Researcher: An arginine stands beside a patch of leucines and valines on this target, a HIRAN domain-containing protein from unclassified Xanthomonadales.

The target sequence is: MRRRRMLASLPGLATACGLLAAHTSPTTAAPADLLLLETRIAGAHHYQYARLRQHLSPGAALQLIREPDNRHDHHAVALHWHGRALGYLPRRDNVVIAQLLDRQQPLRAEILSLDDPAEFWEPMTLRVWLPLKPPT

The starting 75-residue minibinder is: MTITVYLLPDGGYIEPRNDDDPDAPPPKRNSVQIDEKDGVITITLSRPGIKTRDELVRFQLEAIDEAVAVVRALQ

Predicted structure:
Amino acid sequence: MRRRRMLASLPGLATACGLLAAHTSPTTAAPADLLLLETRIAGAHHYQYARLRQHLSPGAALQLIREPDNRHDHHAVALHWHGRALGYLPRRDNVVIAQLLDRQQPLRAEILSLDDPAEFWEPMTLRVWLPLKPPT
Amino acid sequence: MTITVYLLPDGGYIEPRNDDDPDAPPPKRNSVQIDEKDGVITITLSRPGIKTRDELVRFQLEAIDEAVAVVRALQ
């Protein structure tokens, strides 16, 4: 799994250096999000991922479905797309996300990349974000 | 162990554990430092003696809570 590399750690600094004399739109404050996790799906081969693969794309929204009664992992967090199970967050990455979901914290998840399943056992990478501006 | 959160005008991220400097001493006490420079807020949390998975998870949640609190204080 590739570590989260923040070349984006520079975009705010690059835009702040004055090279962008761009008009500040009235909606320049897109909802600020905190990147919590960049990881690879677990268990995709046991669920609907292979059947749905052709309909998925980078940037597509994923639903985080908490399964506290999962008999294999009390911190289980399922990944759904349009109500269909694709797989799970890996056990190594799910405890913080599970606890945030148990606090009723809204989180946003999205597909980052869709790799060749012939080359990767777990072919989808994803990101999980915490909105920093309250939605309500 | 040290966790660093960077808050930029359009979002933020958490830097992975910064244990890459073998010459840096381990932290001796809990601390929180908040700096602002050039529109970037840097929150640095330090906690000695993190050894278990449960302790790490609690520390990560603490860092997230601090980031949320800082953002809400700015609104």

How do they meet?

Modeller: All structures and outcomes here are predicted, not measured. That arginine, target Arg103, forms a salt bridge with Asp65 on the binder's helix, which also covers target Val95, Val96, Leu100 and Leu36. The binder's second strand pairs with the backbone of target Asp33 and Leu35.

Researcher: The first candidate is Asp10→Asn + Gly12→Ser. The binder's loop aspartate grazes target Ala32 and Asp33, and its glycine makes that strand pairing. What is the impact on binding strength?

Modeller: Predicted strength increases, making this the running best. Ser12 keeps the pairing, hydrogen-bonds to the backbone of target Ala32 and rests against target Leu34, while Asn10 only brushes Ala32. As the pose shifts, binder Leu8 also bonds to Ala32, and binder Leu7 and Val71 meet target Pro31. The added bonds plausibly help, though neither mutation is isolated.

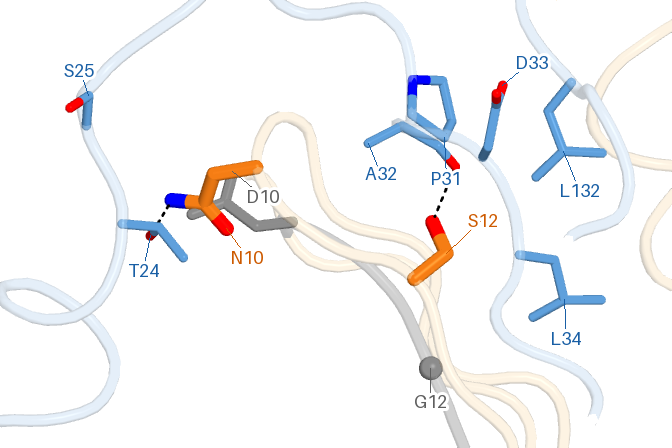
Gly12→Ser + Asp10→Asn, with old side chains gray, new ones orange, and target residues including Ala32, Asp33 and Leu34 blue. Each close-up shows one of several predicted models, with close polar atoms joined by dashes; a bond that most other predictions lack is treated as absent in the text.

Researcher: On the binder, first-strand Leu8 has that backbone bond, loop Pro9 touches target Ala29, and loop Asp20 has no steady partner. With Leu8→Ala + Pro9→Asn + Asp20→Arg, is binding tightened or loosened?

Modeller: Greatly loosened, by the look of the prediction. The binder sits differently, and none of the new residues holds the target. Losing proline's rigidity may unsettle the loop.

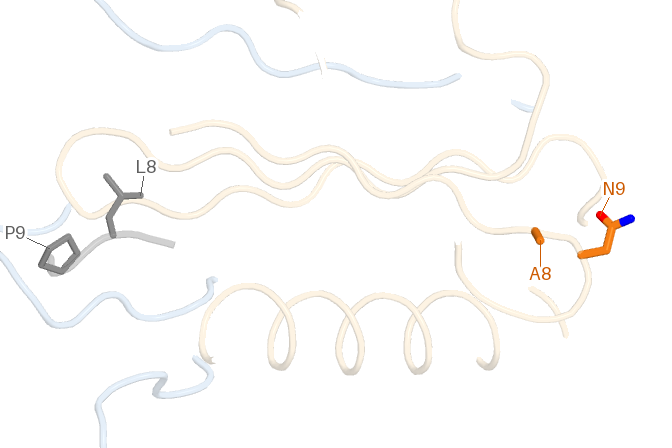
Pro9→Asn + Leu8→Ala, with the old binder overlaid on the new pose.

Researcher: Does Leu8→Gly + Ile41→Thr + Val68→Ile disrupt association? The leucine bonds to target Ala32, the fourth-strand isoleucine lacks steady contact, and the helical valine skims target Leu130 and Leu132.

Modeller: No, predicted association is promoted, and all three carry forward. Gly8 keeps the backbone bond, which needs no side chain, Thr41 stays unengaged, and Ile68 settles against target Leu130. Isoleucine's extra carbon may improve the fit, although the shifted pose sheds some contacts with target Pro31, Asp33 and Val96.

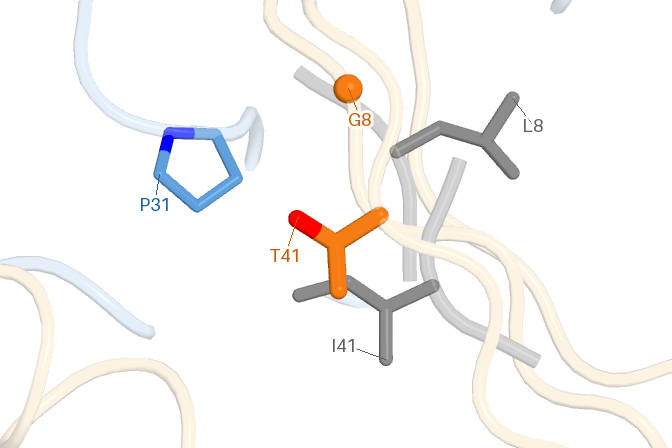
Leu8→Gly + Ile41→Thr, shown with target Pro31.

Researcher: How does Tyr6→Gln + Asn18→Phe + Ile64→Arg affect binding strength? The first-strand tyrosine grazes target Leu34, the loop asparagine is unengaged, and the helical isoleucine lies against target Leu36 and Leu100.

Modeller: Computed strength decreases sharply. The binder adopts another pose, with no lasting contact at these positions. A charge facing two leucines is the likeliest problem.

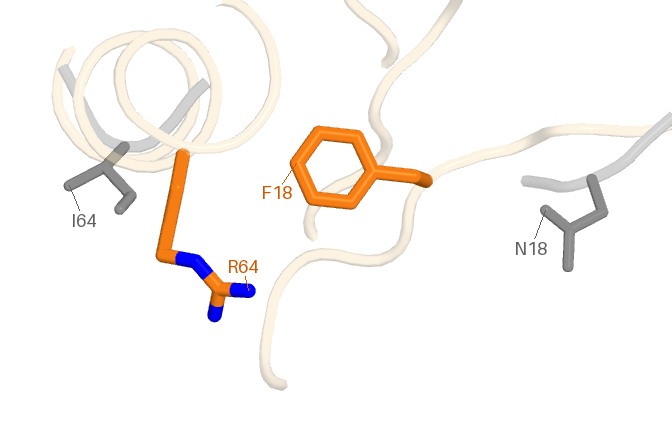
Ile64→Arg + Asn18→Phe, with the old binder overlaid on the new pose.

Researcher: The binder's second-strand Ile14 contacts target Leu13 and Leu34, and its helical Leu56 contacts target Leu10. Does Ile14→Leu + Leu56→Trp tighten or loosen binding?

Modeller: It is predicted to loosen greatly, and no reliable pose emerges. Leucine suits strands less than isoleucine does, and tryptophan is bulky, so either could be responsible.

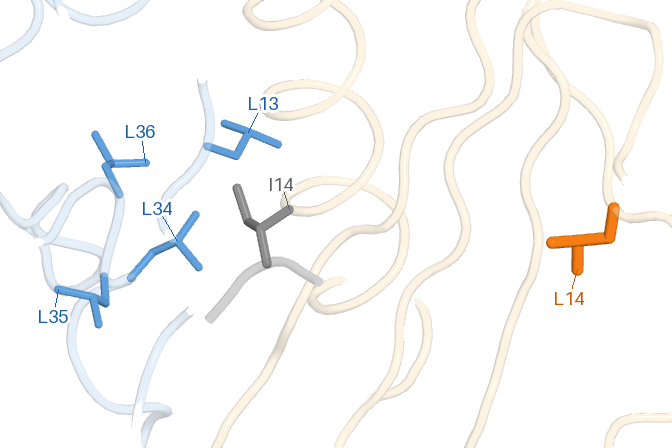
Ile14→Leu on the earlier pose, with target Leu13, Leu34, Leu35 and Leu36.

Researcher: Does Ile14→Val + Ala67→Ser + Val71→Pro disrupt association? Besides that same isoleucine, it replaces a helical alanine brushing target Leu34 and a helical valine against target Leu132.

Modeller: Yes, modelled association is severely disrupted, leaving the binder's placement uncertain. Proline may break the helix, and the other changes reduce nonpolar surface.

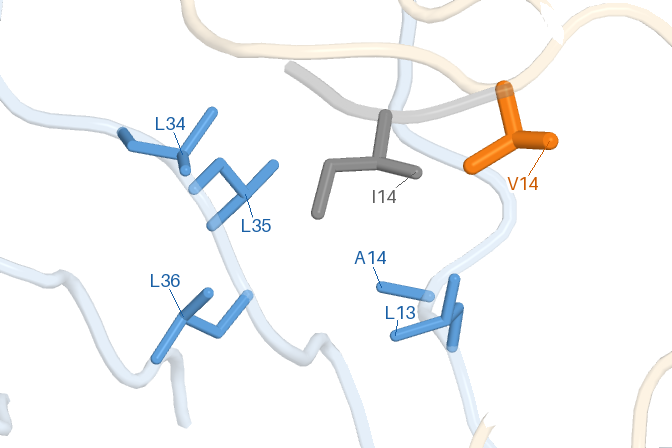
Ile14→Val on the earlier pose, with target residues including Leu13 and Leu34.

Researcher: Neither the binder's second-strand Pro16 nor its helical Glu66 steadily touches the target. What does Pro16→Val + Glu66→Lys do to binding strength?

Modeller: Predicted strength increases, and this becomes the running best. Neither new residue engages the target, but the pose shifts and binder Arg53 regains a hydrogen bond to the backbone of target Arg91. Direct contacts don't explain the gain; perhaps valine steadies the strand.

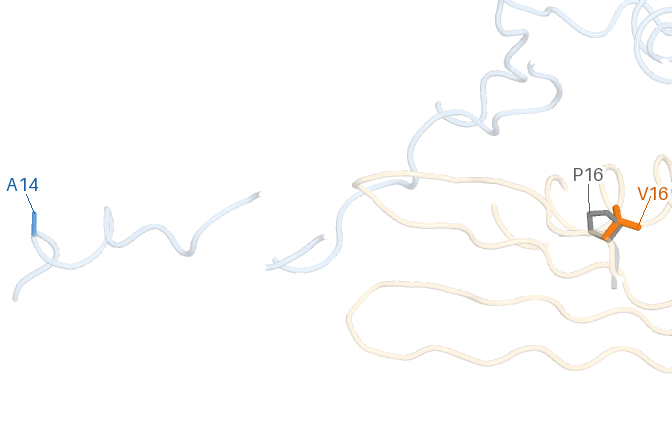
Pro16→Val, shown with target Ala14.

Researcher: With Gly8→Tyr + Leu61→Trp, is binding tightened or loosened? The glycine bonds to target Ala32, and the helical leucine nestles against target Gln99, Leu100 and Arg103.

Modeller: Much loosened in the prediction, with no dependable pose. Either aromatic ring might crowd the interface.

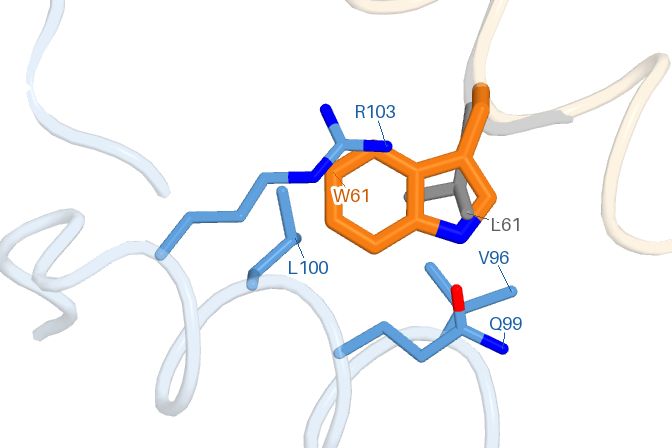
Leu61→Trp on the earlier pose, with target Val96, Gln99, Leu100 and Arg103.

Researcher: Does Leu7→Phe + Leu61→Tyr disrupt association? It changes that helical leucine again, plus a first-strand leucine lightly touching target Pro31, Leu34 and Leu132.

Modeller: Yes, predicted association suffers badly. Phe7 presses on those same residues, and Tyr61 packs against the target helix and hydrogen-bonds to its Arg103. However, binder Val57 and Gln60 lose target Val96, and binder Arg53 switches from target Arg91 to Arg92. The rings seem to gain contacts by displacing the binder's helix.

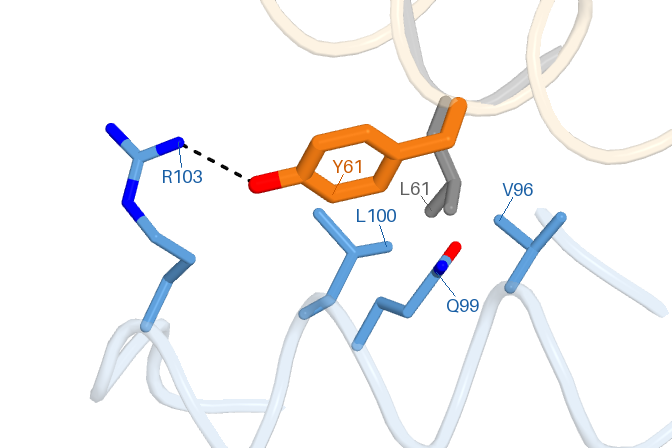
Leu61→Tyr in the new pose, with target Val96, Gln99, Leu100 and Arg103.

Researcher: Binder Leu7 has those light contacts, and binder Ile68 rests on target Leu130. What is the impact of Leu7→His + Ile68→Val?

Modeller: Expected binding strength falls steeply. Both new residues only graze the target. Binder Gly8 and Ser12 lose their bonds to target Ala32, and binder Ile64 leaves target Leu100. A more polar strand and a shorter helix side chain may let the binder slip.

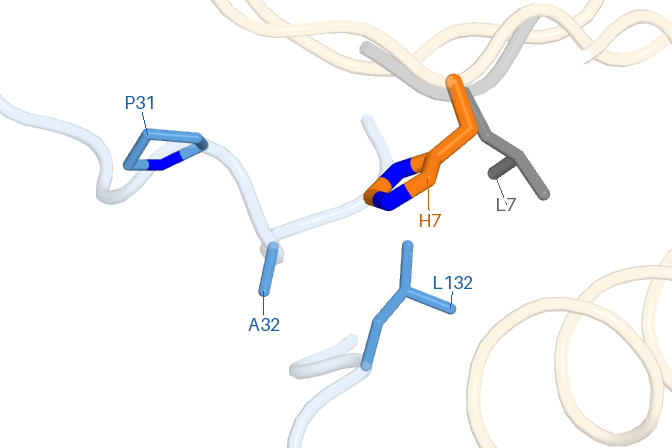
Leu7→His in the new pose, with target Pro31, Ala32 and Leu132.

Researcher: Is binding tighter or looser with Pro9→Arg + Val57→Gly + Ile64→Tyr? On the target, the proline meets Ala29, the helical valine covers Val95 and Val96, and the isoleucine contacts Leu36 and Leu100.

Modeller: Far looser, as modelled. Arg9 retains target Ala29 and Tyr64 reaches additional leucines, but Gly57 scarcely reaches target Val96, and binder Ile14 loses target Leu34. Glycine probably costs packing and helix stability, while tyrosine may crowd the strand.

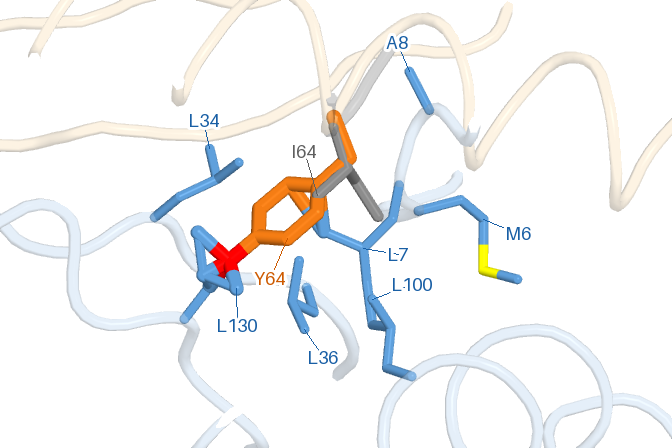
Ile64→Tyr in the new pose, with target residues including Leu34, Leu36, Leu100 and Leu130.

Researcher: Does Asp38→Lys + Leu61→Ala disrupt association? The loop aspartate has no steady partner, while the leucine sits against target Gln99, Leu100 and Arg103.

Modeller: Yes, heavily, according to the prediction. The pose shifts, Lys38 stays unengaged, and Ala61 merely brushes target Gln99 and Arg103. Alanine looks too short to fill leucine's place.

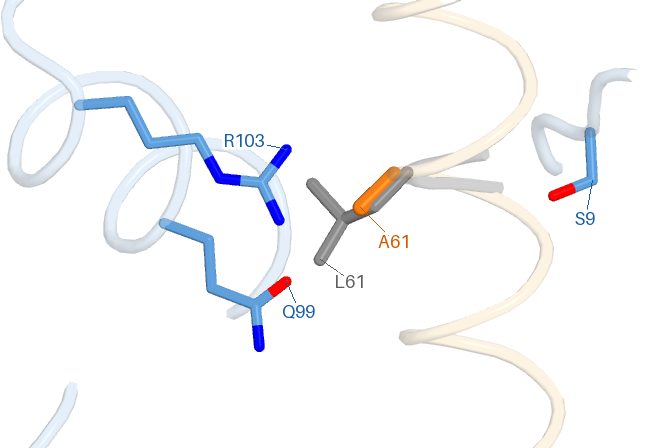
Leu61→Ala in the new pose, with target Ser9, Gln99 and Arg103.

Researcher: Pro9→Leu + Leu61→Gln replaces the same leucine and the proline against target Ala29. How does binding strength respond?

Modeller: Computed strength drops greatly, without a trustworthy pose. Every candidate replacing binder Leu61 fares poorly, suggesting that both its size and its nonpolar character matter, although each carries another mutation.

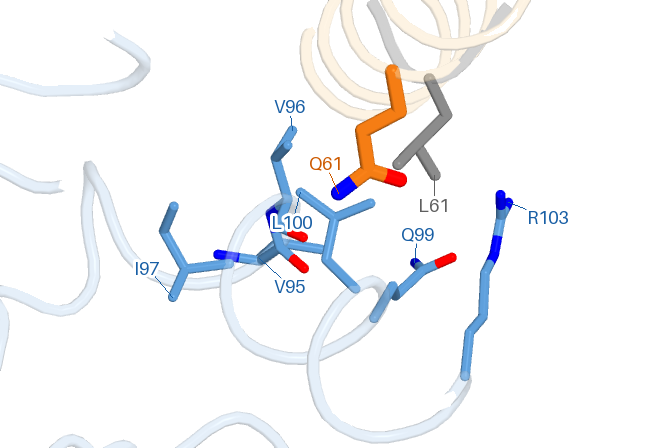
Leu61→Gln on the earlier pose, with target residues including Gln99, Leu100 and Arg103.

Researcher: With Ile64→Thr + Ala67→Asn, is binding tightened or loosened? The isoleucine contacts target Leu36 and Leu100, and the alanine skims target Leu34.

Modeller: Predicted binding is greatly loosened, and no convincing arrangement appears. Polar groups facing these leucines would probably give up water without finding replacement hydrogen bonds.

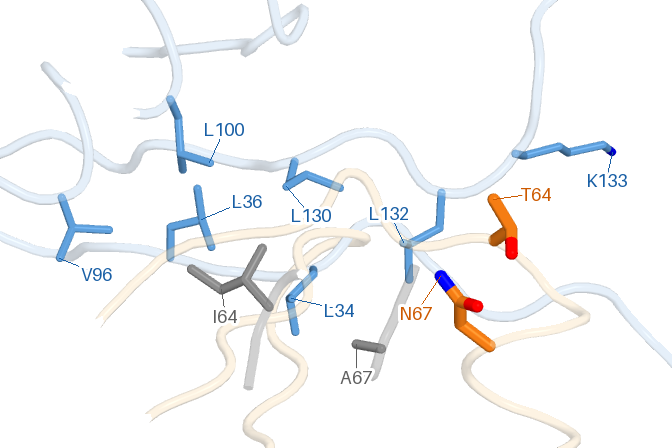
Ile64→Thr + Ala67→Asn on the earlier pose, with target residues including Leu34, Leu36 and Leu100.

Researcher: Does Thr41→Leu + Ile68→Val disrupt association? The threonine makes no lasting contact, and the isoleucine leans on target Leu130.

Modeller: Yes, modelled association is strongly disrupted, and the pose is unresolved. Both candidates restoring binder Val68 do badly, which supports isoleucine there without isolating its effect.

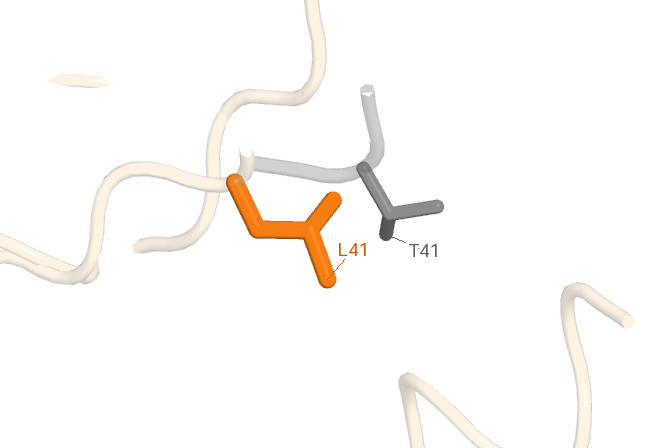
Thr41→Leu on the earlier pose, with no target residue close enough to draw.

Researcher: Binder Ser12 bonds to target Ala32 and Leu35 and touches target Leu34, while binder Asp38 is unengaged. What is the impact of Ser12→Phe + Asp38→Glu?

Modeller: Predicted binding strength decreases sharply. Glu38 finds no partner, and Phe12 spreads over target Pro31 through Leu34 and Leu132 but loses serine's hydrogen bonds. Binder Gly8 also loses its bond, and binder Val71 leaves target Pro31. The ring may pry the paired backbones apart.

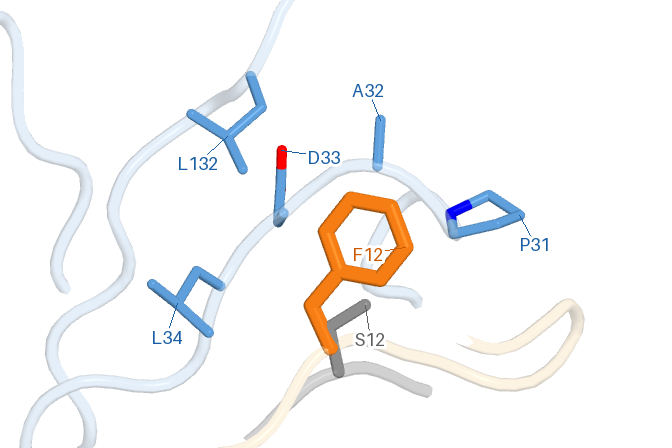
Ser12→Phe in the new pose, with target Pro31, Ala32, Asp33, Leu34 and Leu132.

Researcher: Does Tyr6→Lys + Ser12→Lys tighten or loosen binding? It replaces that hydrogen-bonding serine and the tyrosine grazing target Leu34.

Modeller: It loosens it greatly, judging by the prediction. Lys6 has no steady contact. Lys12 keeps the pairing with target Leu35 and bonds to the backbone of target Pro31, but the bonds to target Ala32 vanish and binder Val71 again leaves Pro31. As with phenylalanine, size is the likely difficulty.

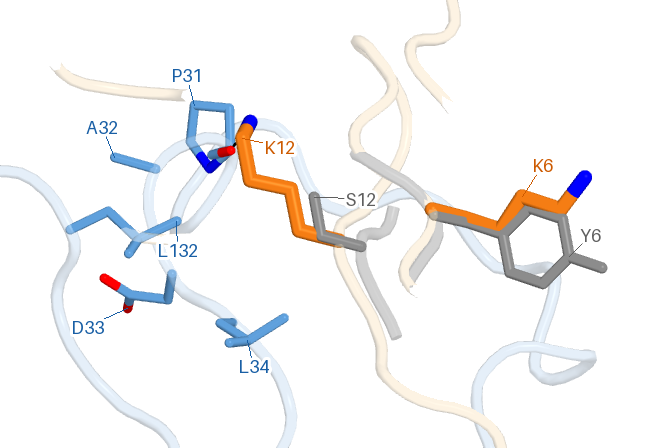
Ser12→Lys + Tyr6→Lys in the new pose, with target residues including Pro31, Ala32 and Leu34.

Researcher: Which design is best overall?

Modeller: The one carrying Leu8→Gly + Asp10→Asn + Gly12→Ser + Pro16→Val + Ile41→Thr + Glu66→Lys + Val68→Ile. It is predicted to be far better than the start, with a confidently modelled interface.

Its sequence is: MTITVYLGPNGSYIEVRNDDDPDAPPPKRNSVQIDEKDGVTTITLSRPGIKTRDELVRFQLEAIDKAIAVVRALQ

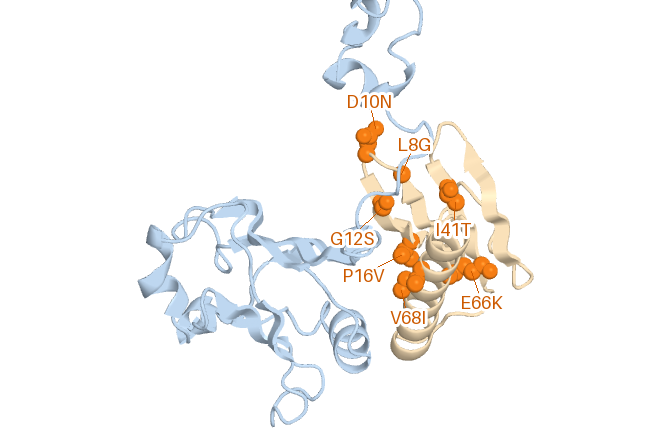
The final complex, with the target pale blue, the binder pale orange, and side chains that differ from the start as orange spheres.

Researcher: What does this target want from a binder?

Modeller: The predictions favor two adjoining grips, though the mutations come in groups, so individual preferences remain inferences. The first is close hydrogen bonding to the target's backbone through small residues: binder Gly8 and Ser12 hold target Ala32, and Ser12 also pairs with target Leu35. Around them, binder Pro9 meets target Ala29, and binder Val5 and Ile14 cover target Leu34.

The second is a helix face of medium-sized aliphatic side chains. Binder Val57 covers target Val95 and Val96, binder Leu61 and Ile64 share target Leu100, binder Ile68 reaches target Leu130, and binder Val71 meets target Pro31 and Leu132. Polar contacts line the edge, with binder Asp65 against target Arg103 and binder Arg53 against the backbone of target Arg91.

The predictions disfavor bulky residues at binder position 12, aromatic or polar replacements at 61 and 64, shorter side chains along that helix face, and glycine or proline within it. They favor preserving the backbone bonds and the helix's fit over adding contacts with large side chains.